The target is a type 12 methyltransferase from Pseudomonas, possibly a single domain of the full protein. Its site spans helices, strands and loops, and includes the start of the chain, a stretch rich in serine and threonine, and a group of aromatic side chains.

Target sequence: MLSLSDFFVKTDSTCYELGSSTGTLTRQLAQRHFASAKWVGIDVEEAMTRKANELLSVSPQHNVSFITDDILSFPYEKSDLIVAYYTIQFVHPRIRQALFDRIYESLNWGGSFIMFEKVRGPDARFQDILSSLYVDYKRDQGYSADEILAKTRSLKGVLEPFSTMGNIDMLSRAGFRDITSVFKYICFEGFFCIK

Starting design, an 80-residue minibinder: GVELSHEELEDGSVKVTIKLEGAKESLEAIFKNGVFIVDDLEQFMRVMFESGEDLSLSELEIIALEYLKKVGIKNPLKLN

Backbone model:
């Protein structure tokens, strides 16, 4: 992700992080592009942006700000880079297409959307295989069945991952023609899109 | 288990090494110019998977800040 940002962030770029939380990645990206770009982190949770602004007040950076807002309805400026780092998976499935449409519309031509997500298998057989590998790996590390179940249950009502192809299909329907995977590790995938 | 160590660098930044039980790799982060930097975000995700931990970057930053406070580094976000 970080080195990919170098190809799209230029002098006077506006850039966004969707679901910025306490701003850890936003601040790192703003530091990387200190001389060239303005970064805006957006999170729906006021508690998250309050913490992000507290951290920022201790170590001010002039090229980063944090806004409490809904990423679907936010009035984006045209931007050269939008990033989502394990954020889209928490957006309700019914509104994900609308969010991707909004992201596409908000980019300048030649701008990029970079998204890292947890993905599920392309069908039930692949999902079962991937879930079994994850459970087997955790058991090899000494986790109990109860610990594995507790962790799985804590994520189930909150985390709604789509398949690799499901994500690609939605990005394509939003208008992206240049879509590729730049990272794949078991159930984690990085998608790189250019407008 | 989480095991942390640190090294104060000549430029005034602080490197934090985070070792999670079960992961083959240690994760390295740096507090530099008031910013928590994890250069290899793909390694971060591998380490989270291998350890079975579900930590965000934000949670990792908070853990590292608390560790450094305990070992006597008062204001990690004010480092050069």
């Amino acid at each position: 992700m970080l080195s990919l940002s170098d190809f799209f962030v230029k002098t006077d770029s506006t850039c966004y992080e969707l679901g910025s939380s306490t701003g850890t990645l936003t601040r790192q990206l703003a530091q990387r592009h200190f001389a060239s770009a303005k970064w805006v982190g957006i999170d729906v949770e006021e508690a998250m942006t309050r913490k992000a602004n507290e951290l920022l007040s201790v170590s001010p950076q002039h090229n980063v700000s944090f806004i409490t807002d809904d990423i679907l309805s936010f009035p984006y400026e045209k931007s050269d880079l939008i990033v989502a780092y394990y954020t889209i998976q928490f957006v309700h499935p019914r509104i994900r297409q609308a969010l991707f449409d909004r992201i596409y519309e908000s980019l300048n031509w030649g701008g990029s959307f970079i998204m890292f997500e947890k993905v599920r298998g392309p069908d039930a057989r692949f999902q079962d295989i991937l879930s079994s590998l994850y459970v087997d790996y955790k058991r090899d590390q000494g986790y109990s069945a109860d610990e594995i179940l507790a962790k799985t249950r804590s994520l189930k009502g909150v985390l709604e991952p789509f398949s690799t192809m499901g994500n690609i299909d939605m990005l394509s329907r939003a208008g992206f023609r240049d879509i590729t995977s730049v990272f794949k590790y078991i159930c984690f995938e990085g998608f790189f899109c250019i407008k | 288990g989480v095991e942390l160590s640190h090294e104060e660098l000549e430029d005034g930044s602080v490197k934090v090494t985070i070792k999670l039980e079960g992961a083959k790799e240690s994760l390295e982060a740096i507090f530099k110019n008031g910013v928590f930097i994890v250069d290899d975000l793909e390694q971060f995700m591998r380490v989270m998977f291998e350890s079975g931990e579900d930590l965000s970057l934000s949670e990792l930053e908070i853990i590292a800040l608390e560790y450094l406070k305990k070992v006597g580094i008062k204001n990690p976000l004010k480092l050069n």

All structures and binding effects described here are computed, and none has been measured. Each candidate makes a change to the binder and is compared with the parent, the best design up to that point.

Q: Phe36, on a binder strand, packs against target Thr24. What does Phe36Asn do?

A: It is predicted to diminish binding sharply, so the parent stays. The candidate has no reliable bound pose. A small polar amide probably cannot replace the broad nonpolar surface of the ring.

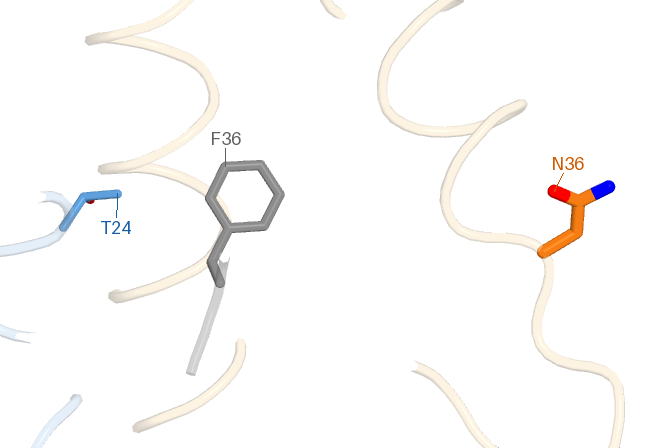
Phe36Asn overlaid on the parent's pose near target Thr24, with the old side chain gray, the new one orange and target residues blue. In every panel, a dashed line is a polar contact in that particular model; the text counts only contacts that most of the models share.

Q: The binder's loop residue Leu77 rests on target Leu55 and Val58, and its backbone hydrogen-bonds to Ser59. How does Leu77Tyr fare?

A: It is predicted to strengthen binding and becomes the parent. Tyr77 packs on target Val58 and Ser59, giving up Leu55 and the backbone bond. Binder Asn33 gains contact with target Gln31, while binder Val35 leaves Gln28. The flat ring, with its polar tip, may suit this partly polar surface better than leucine does.

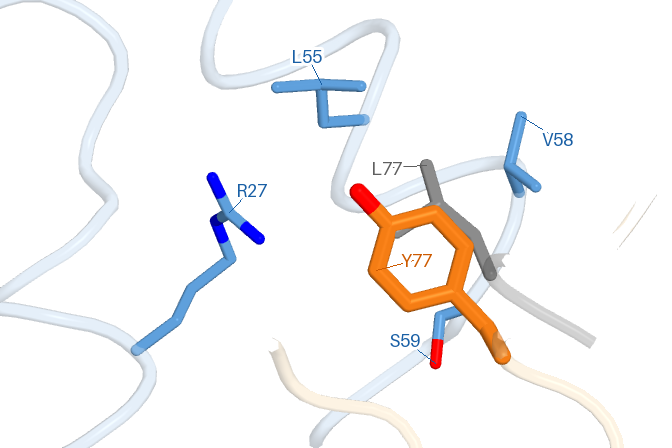
Leu77Tyr with target Arg27, Leu55, Val58 and Ser59.

Q: Ser58, in the binder's second helix, hydrogen-bonds to target Ser21 and Thr22 and packs against the latter. What follows from Ser58Asp?

A: The candidate is predicted to bind more weakly and is dropped. Asp58 hydrogen-bonds to target Thr22, including its backbone, and to Thr24, but the bond to Ser21 is gone. The new bonds may not repay the cost of stripping water from a charged group.

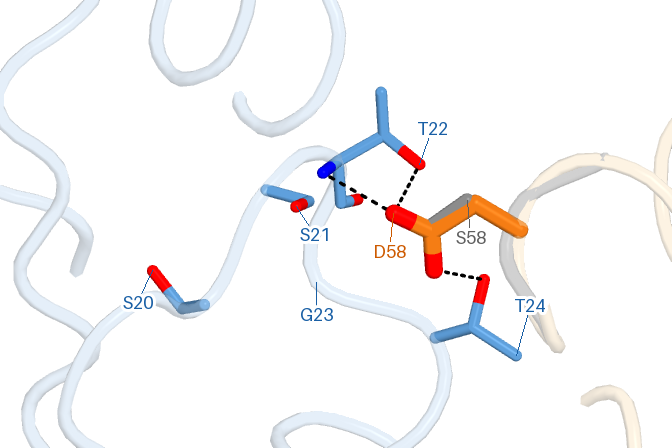
Ser58Asp beside the target stretch from Ser20 to Thr24.

Q: Ser58Ala removes the hydroxyl from that same binder serine, the partner of target Ser21 and Thr22. What is the effect?

A: This is a poorer predicted binder than the parent. Ala58 only grazes target Ser21, Thr22 and Thr24, and its side chain cannot hydrogen-bond. Together with the aspartate result, this suggests that the spot prefers a small, neutral hydroxyl.

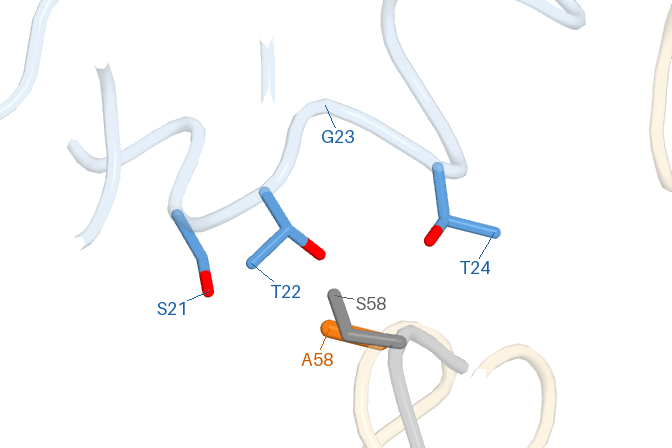
Ser58Ala with target Ser21, Thr22, Gly23 and Thr24.

Q: Next door in the helix, binder Leu57 packs against target Thr24, Leu25 and Tyr85. What happens with Leu57Trp?

A: The change is predicted to weaken binding and is not kept. Trp57 still touches target Leu25 and Tyr85 and adds a hydrogen bond to Tyr85, but it loses Thr24. Despite some new contacts elsewhere, binder Phe36 also leaves Thr24, and binder Val38 loses its backbone bond to target Gln28. The bulky indole seems to disturb the fit of its neighbors.

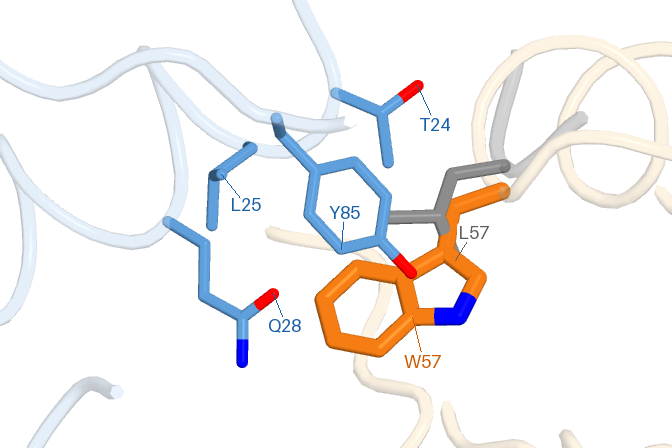
Leu57Trp among target Thr24, Leu25, Gln28 and Tyr85.

Q: In the parent, the backbone of binder loop residue Gly52 hydrogen-bonds to target Lys138 and Tyr143. How does Gly52Asp compare?

A: Predicted binding is essentially unchanged, and the parent is retained. Asp52 makes no lasting contact with the target, while binder Ile62 now packs on target Lys51. Either the glycine's bonds contribute little or the new packing offsets their loss.

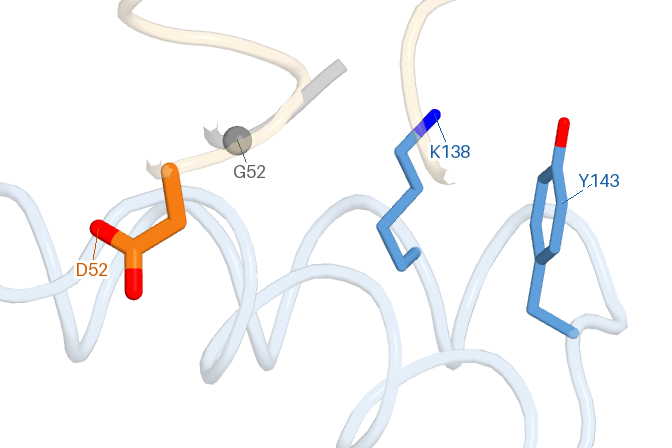
Gly52Asp with target Lys138 and Tyr143.

Q: Leu57Val shortens the binder side chain that lies against target Thr24, Leu25 and Tyr85. What is the result?

A: The candidate is a poorer predicted binder and is set aside. Val57 keeps target Thr24 and Tyr85 but falls short of Leu25. Among other shifts, binder Ser58 trades its bond to target Ser21 for one to Thr24 and stops packing on Thr22. Since tryptophan also loses ground, leucine's particular size and shape probably matter.

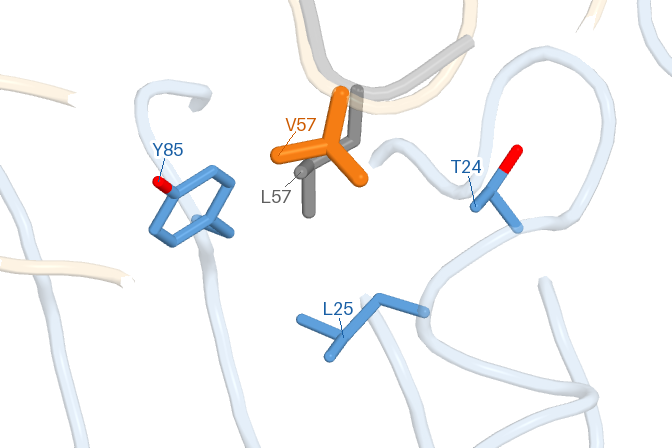
Leu57Val with target Thr24, Leu25 and Tyr85.

Q: Phe36Ile puts a branched aliphatic side chain where the binder's ring meets target Thr24. How does it do?

A: It is predicted to bind far more weakly and is discarded. No dependable pose emerges. Isoleucine is nonpolar and well suited to strands, so those properties alone seem insufficient. Like asparagine, it lacks the ring's size and flat shape, which may support the binder's own fold as well as the interface.

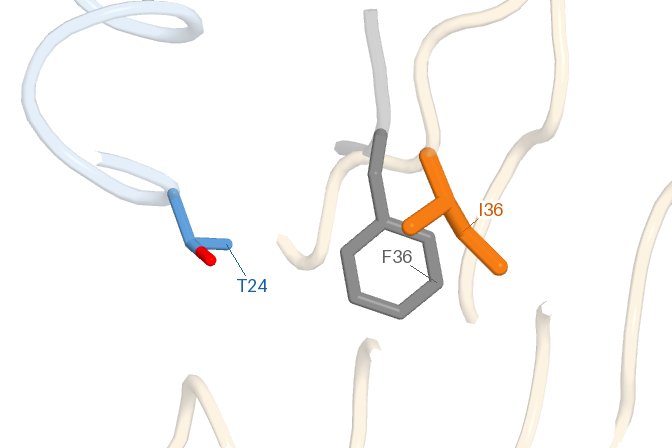
Phe36Ile overlaid on the parent's pose near target Thr24.

Q: Leu41, in the binder's first helix, packs on target Met1 and Tyr85. What comes of Leu41Phe?

A: Predicted binding weakens greatly, and the parent stands. Phe41 just brushes target Met1, and the whole binder shifts. Binder Val38 loses its backbone bond to target Gln28, and binder Ser58 bonds to Thr24 in place of Ser21. The rigid ring probably does not fit the space that leucine occupies.

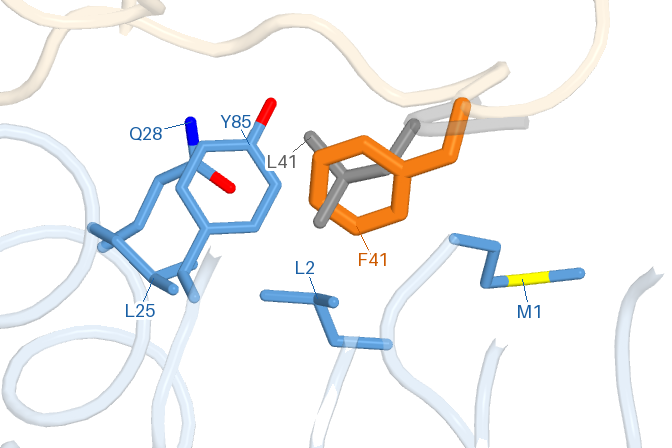
Leu41Phe with target Met1, Leu2, Leu25, Gln28 and Tyr85.

Q: One turn along that helix, binder Met45 lies against target Tyr86 and Phe188. What does Met45Pro do?

A: It is predicted to boost binding and is carried forward in the new parent. Pro45 keeps both contacts and adds target Phe183. Proline often disrupts helices because it lacks a backbone amide hydrogen, but its compact ring can pack well against aromatic faces, which may be the advantage here.

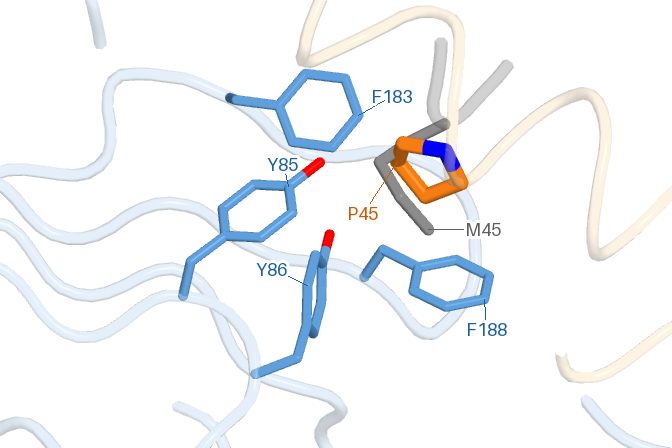
Met45Pro with target Tyr85, Tyr86, Phe183 and Phe188.

Q: The adjacent binder residue, Phe44, packs against target Tyr85. How does Phe44His turn out?

A: This candidate is predicted to bind more tightly and takes over as parent. His44 still packs on target Tyr85 and now hydrogen-bonds to it too. Histidine offers both a flat ring and polar nitrogens, a likely match for tyrosine. That appears to outweigh binder Glu42 losing its contacts with target Met1 and Phe116.

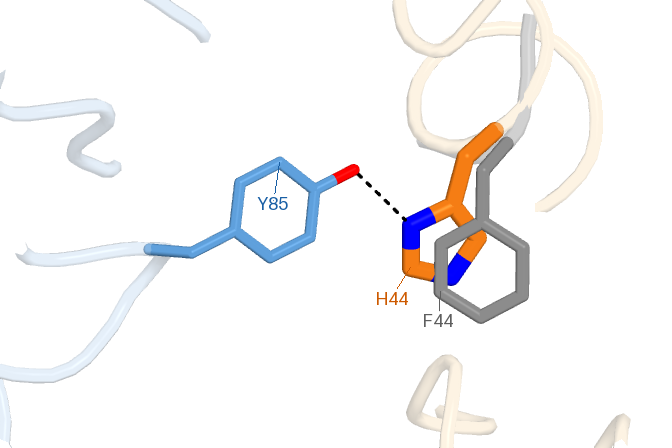
Phe44His with target Tyr85.

Q: The parent now carries Leu77Tyr/Met45Pro/Phe44His, and its Phe36 still packs on target Thr24. What does Phe36Asn do in this setting?

A: Once again it is predicted to weaken binding severely, and it is not adopted. The binder finds no convincing pose, so the gains elsewhere apparently cannot make up for the missing ring.

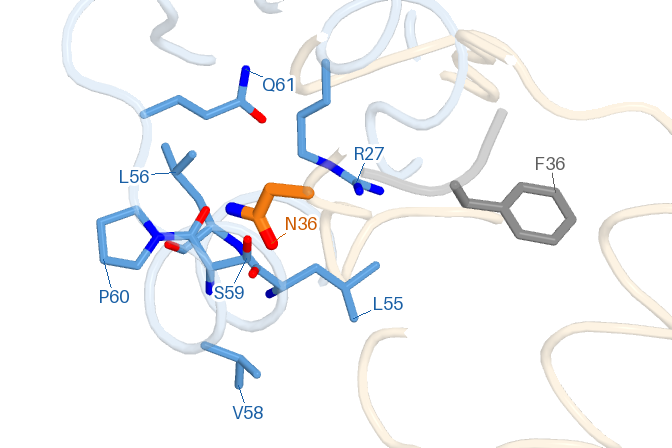
Phe36Asn overlaid on the parent's pose, with target Arg27, Leu55, Val58 and Ser59 among the residues drawn.

Q: Glu61, in the binder's second helix, packs on and hydrogen-bonds to target Thr24 and forms a salt bridge with Arg27. What is the effect of Glu61Asp?

A: The candidate is a much poorer predicted binder and goes no further. Its placement on the target is uncertain. Aspartate keeps the charge but is one carbon shorter, so it may be unable to reach target Thr24 and Arg27 together. It is also less favorable in a helix.

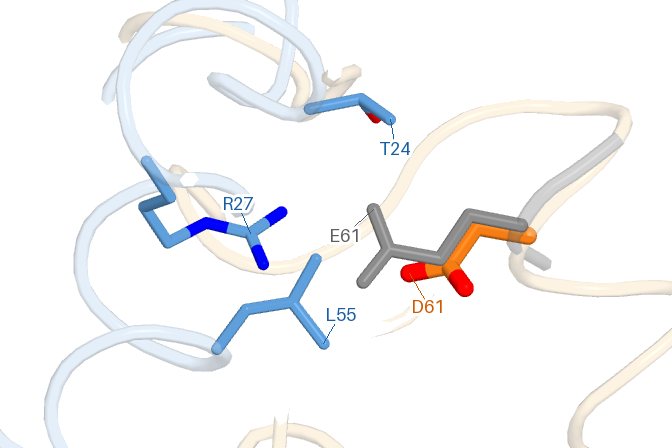
Glu61Asp overlaid on the parent's pose near target Thr24, Arg27 and Leu55.

Q: In the current parent, binder Leu57 contacts target Thr24 and Tyr85. What happens with Leu57Ala?

A: The change is predicted to diminish binding, so leucine stays. Ala57 scarcely reaches target Thr24. Binder Leu41 moves from target Met1 toward Phe116 and Phe183, binder Phe36 loses Thr24, and binder Val38 loses its bond to Gln28. With larger and smaller replacements all behind, leucine seems to fill this space while keeping its neighbors seated.

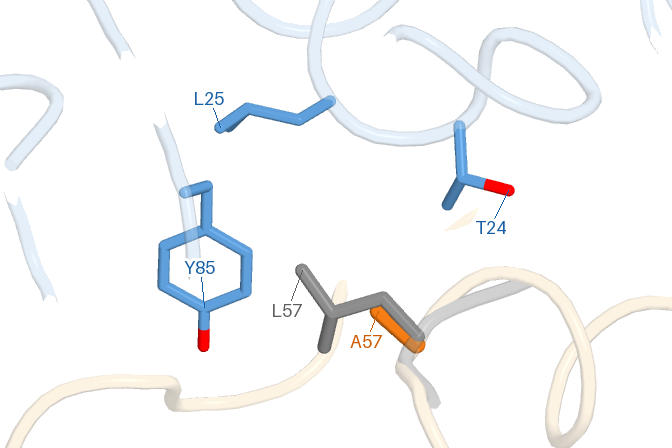
Leu57Ala with target Thr24, Leu25 and Tyr85.

Q: Ser58His places an imidazole ring where the binder's serine hydrogen-bonds to target Ser21 and Thr22. How does it fare?

A: It is predicted to bind much more weakly and is left behind. No trustworthy pose is found. Histidine can hydrogen-bond, but it is probably too large to sit so close to the target loop, consistent with a preference for a small hydroxyl.

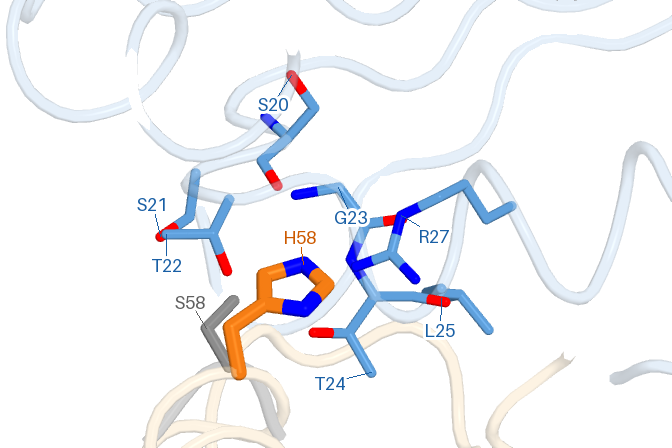
Ser58His overlaid on the parent's pose beside target Ser20 through Leu25 and Arg27.

Q: The binder's loop residue Asn75 makes only glancing contact with target Val58. What follows from Asn75Asp?

A: It is predicted to diminish binding greatly, and the parent remains. Asp75 has no stable target contact, and the binder moves. Binder Asn33, Leu41 and Ser58 lose their contacts with target Gln31, Met1 and Ser21, respectively, while binder Glu42 picks up Met1. The asparagine's faint contact does not explain so large an effect, though the new charge might unsettle the binder's loop.

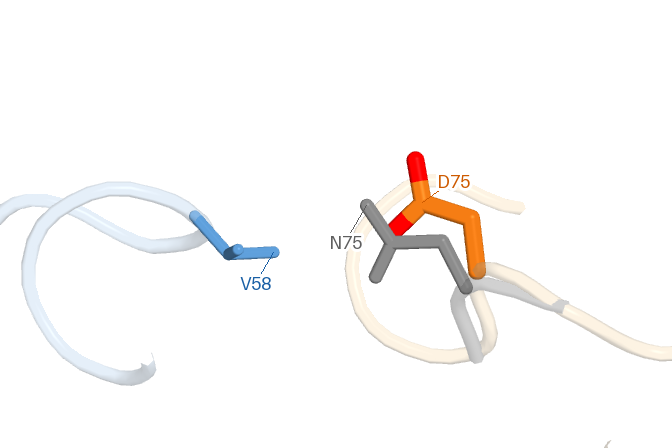
Asn75Asp near target Val58, with the parent overlaid on the candidate's pose.

Q: Binder Leu41 now packs against target Met1 and Leu2. What does Leu41Val do?

A: The candidate is predicted to bind more weakly and is not kept. Val41 makes no persistent contact with the target. Valine is probably too short and phenylalanine too bulky, leaving leucine the best fit of those tried.

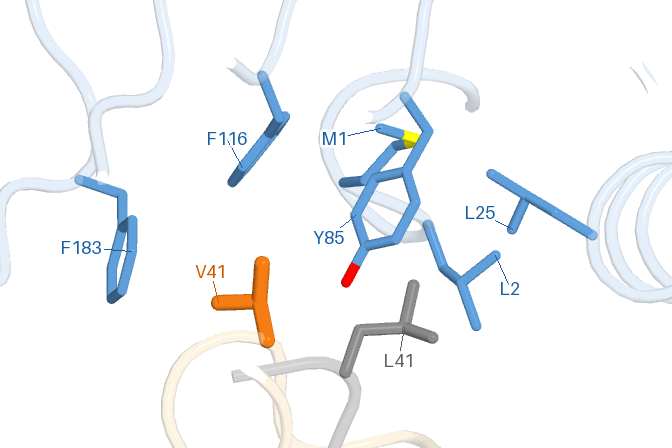
Leu41Val with target Met1, Leu2, Leu25, Tyr85, Phe116 and Phe183.

The best design overall carries Leu77Tyr/Met45Pro/Phe44His. It is a far better predicted binder than the starting design, and its interface is modelled with confidence.

Final sequence: GVELSHEELEDGSVKVTIKLEGAKESLEAIFKNGVFIVDDLEQHPRVMFESGEDLSLSELEIIALEYLKKVGIKNPYKLN

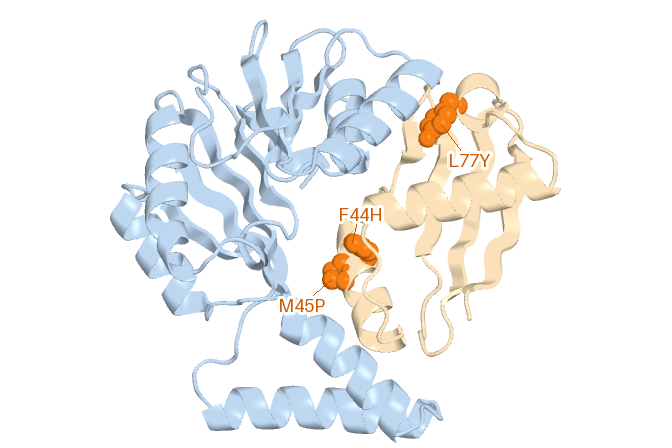
The final complex, with the target pale blue, the binder pale orange and the side chains that differ from the start as orange spheres.

Around target Thr24, the predictions favor a closely fitted set of binder side chains: an aromatic ring at 36, a leucine at 57 that also reaches target Tyr85, a small hydroxyl at 58 for target Ser21 and Thr22, and a glutamate at 61 long enough to engage both Thr24 and Arg27.

On the binder's first helix, they favor leucine at 41 against target Met1 and Leu2, a hydrogen-bonding ring at 44 for Tyr85, and a compact proline at 45 against Phe183 and Phe188. Binder Phe49 also lies in this aromatic patch, though its importance is untested. In the binder's loops, tyrosine at 77 is preferred against target Val58 and Ser59, and position 52 tolerates aspartate.

The predictions argue against losing the ring at binder position 36, shortening the acid at 61, enlarging or shrinking the leucines at 41 and 57, adding bulk or removing the hydroxyl at 58, and placing a negative charge at 58 or 75.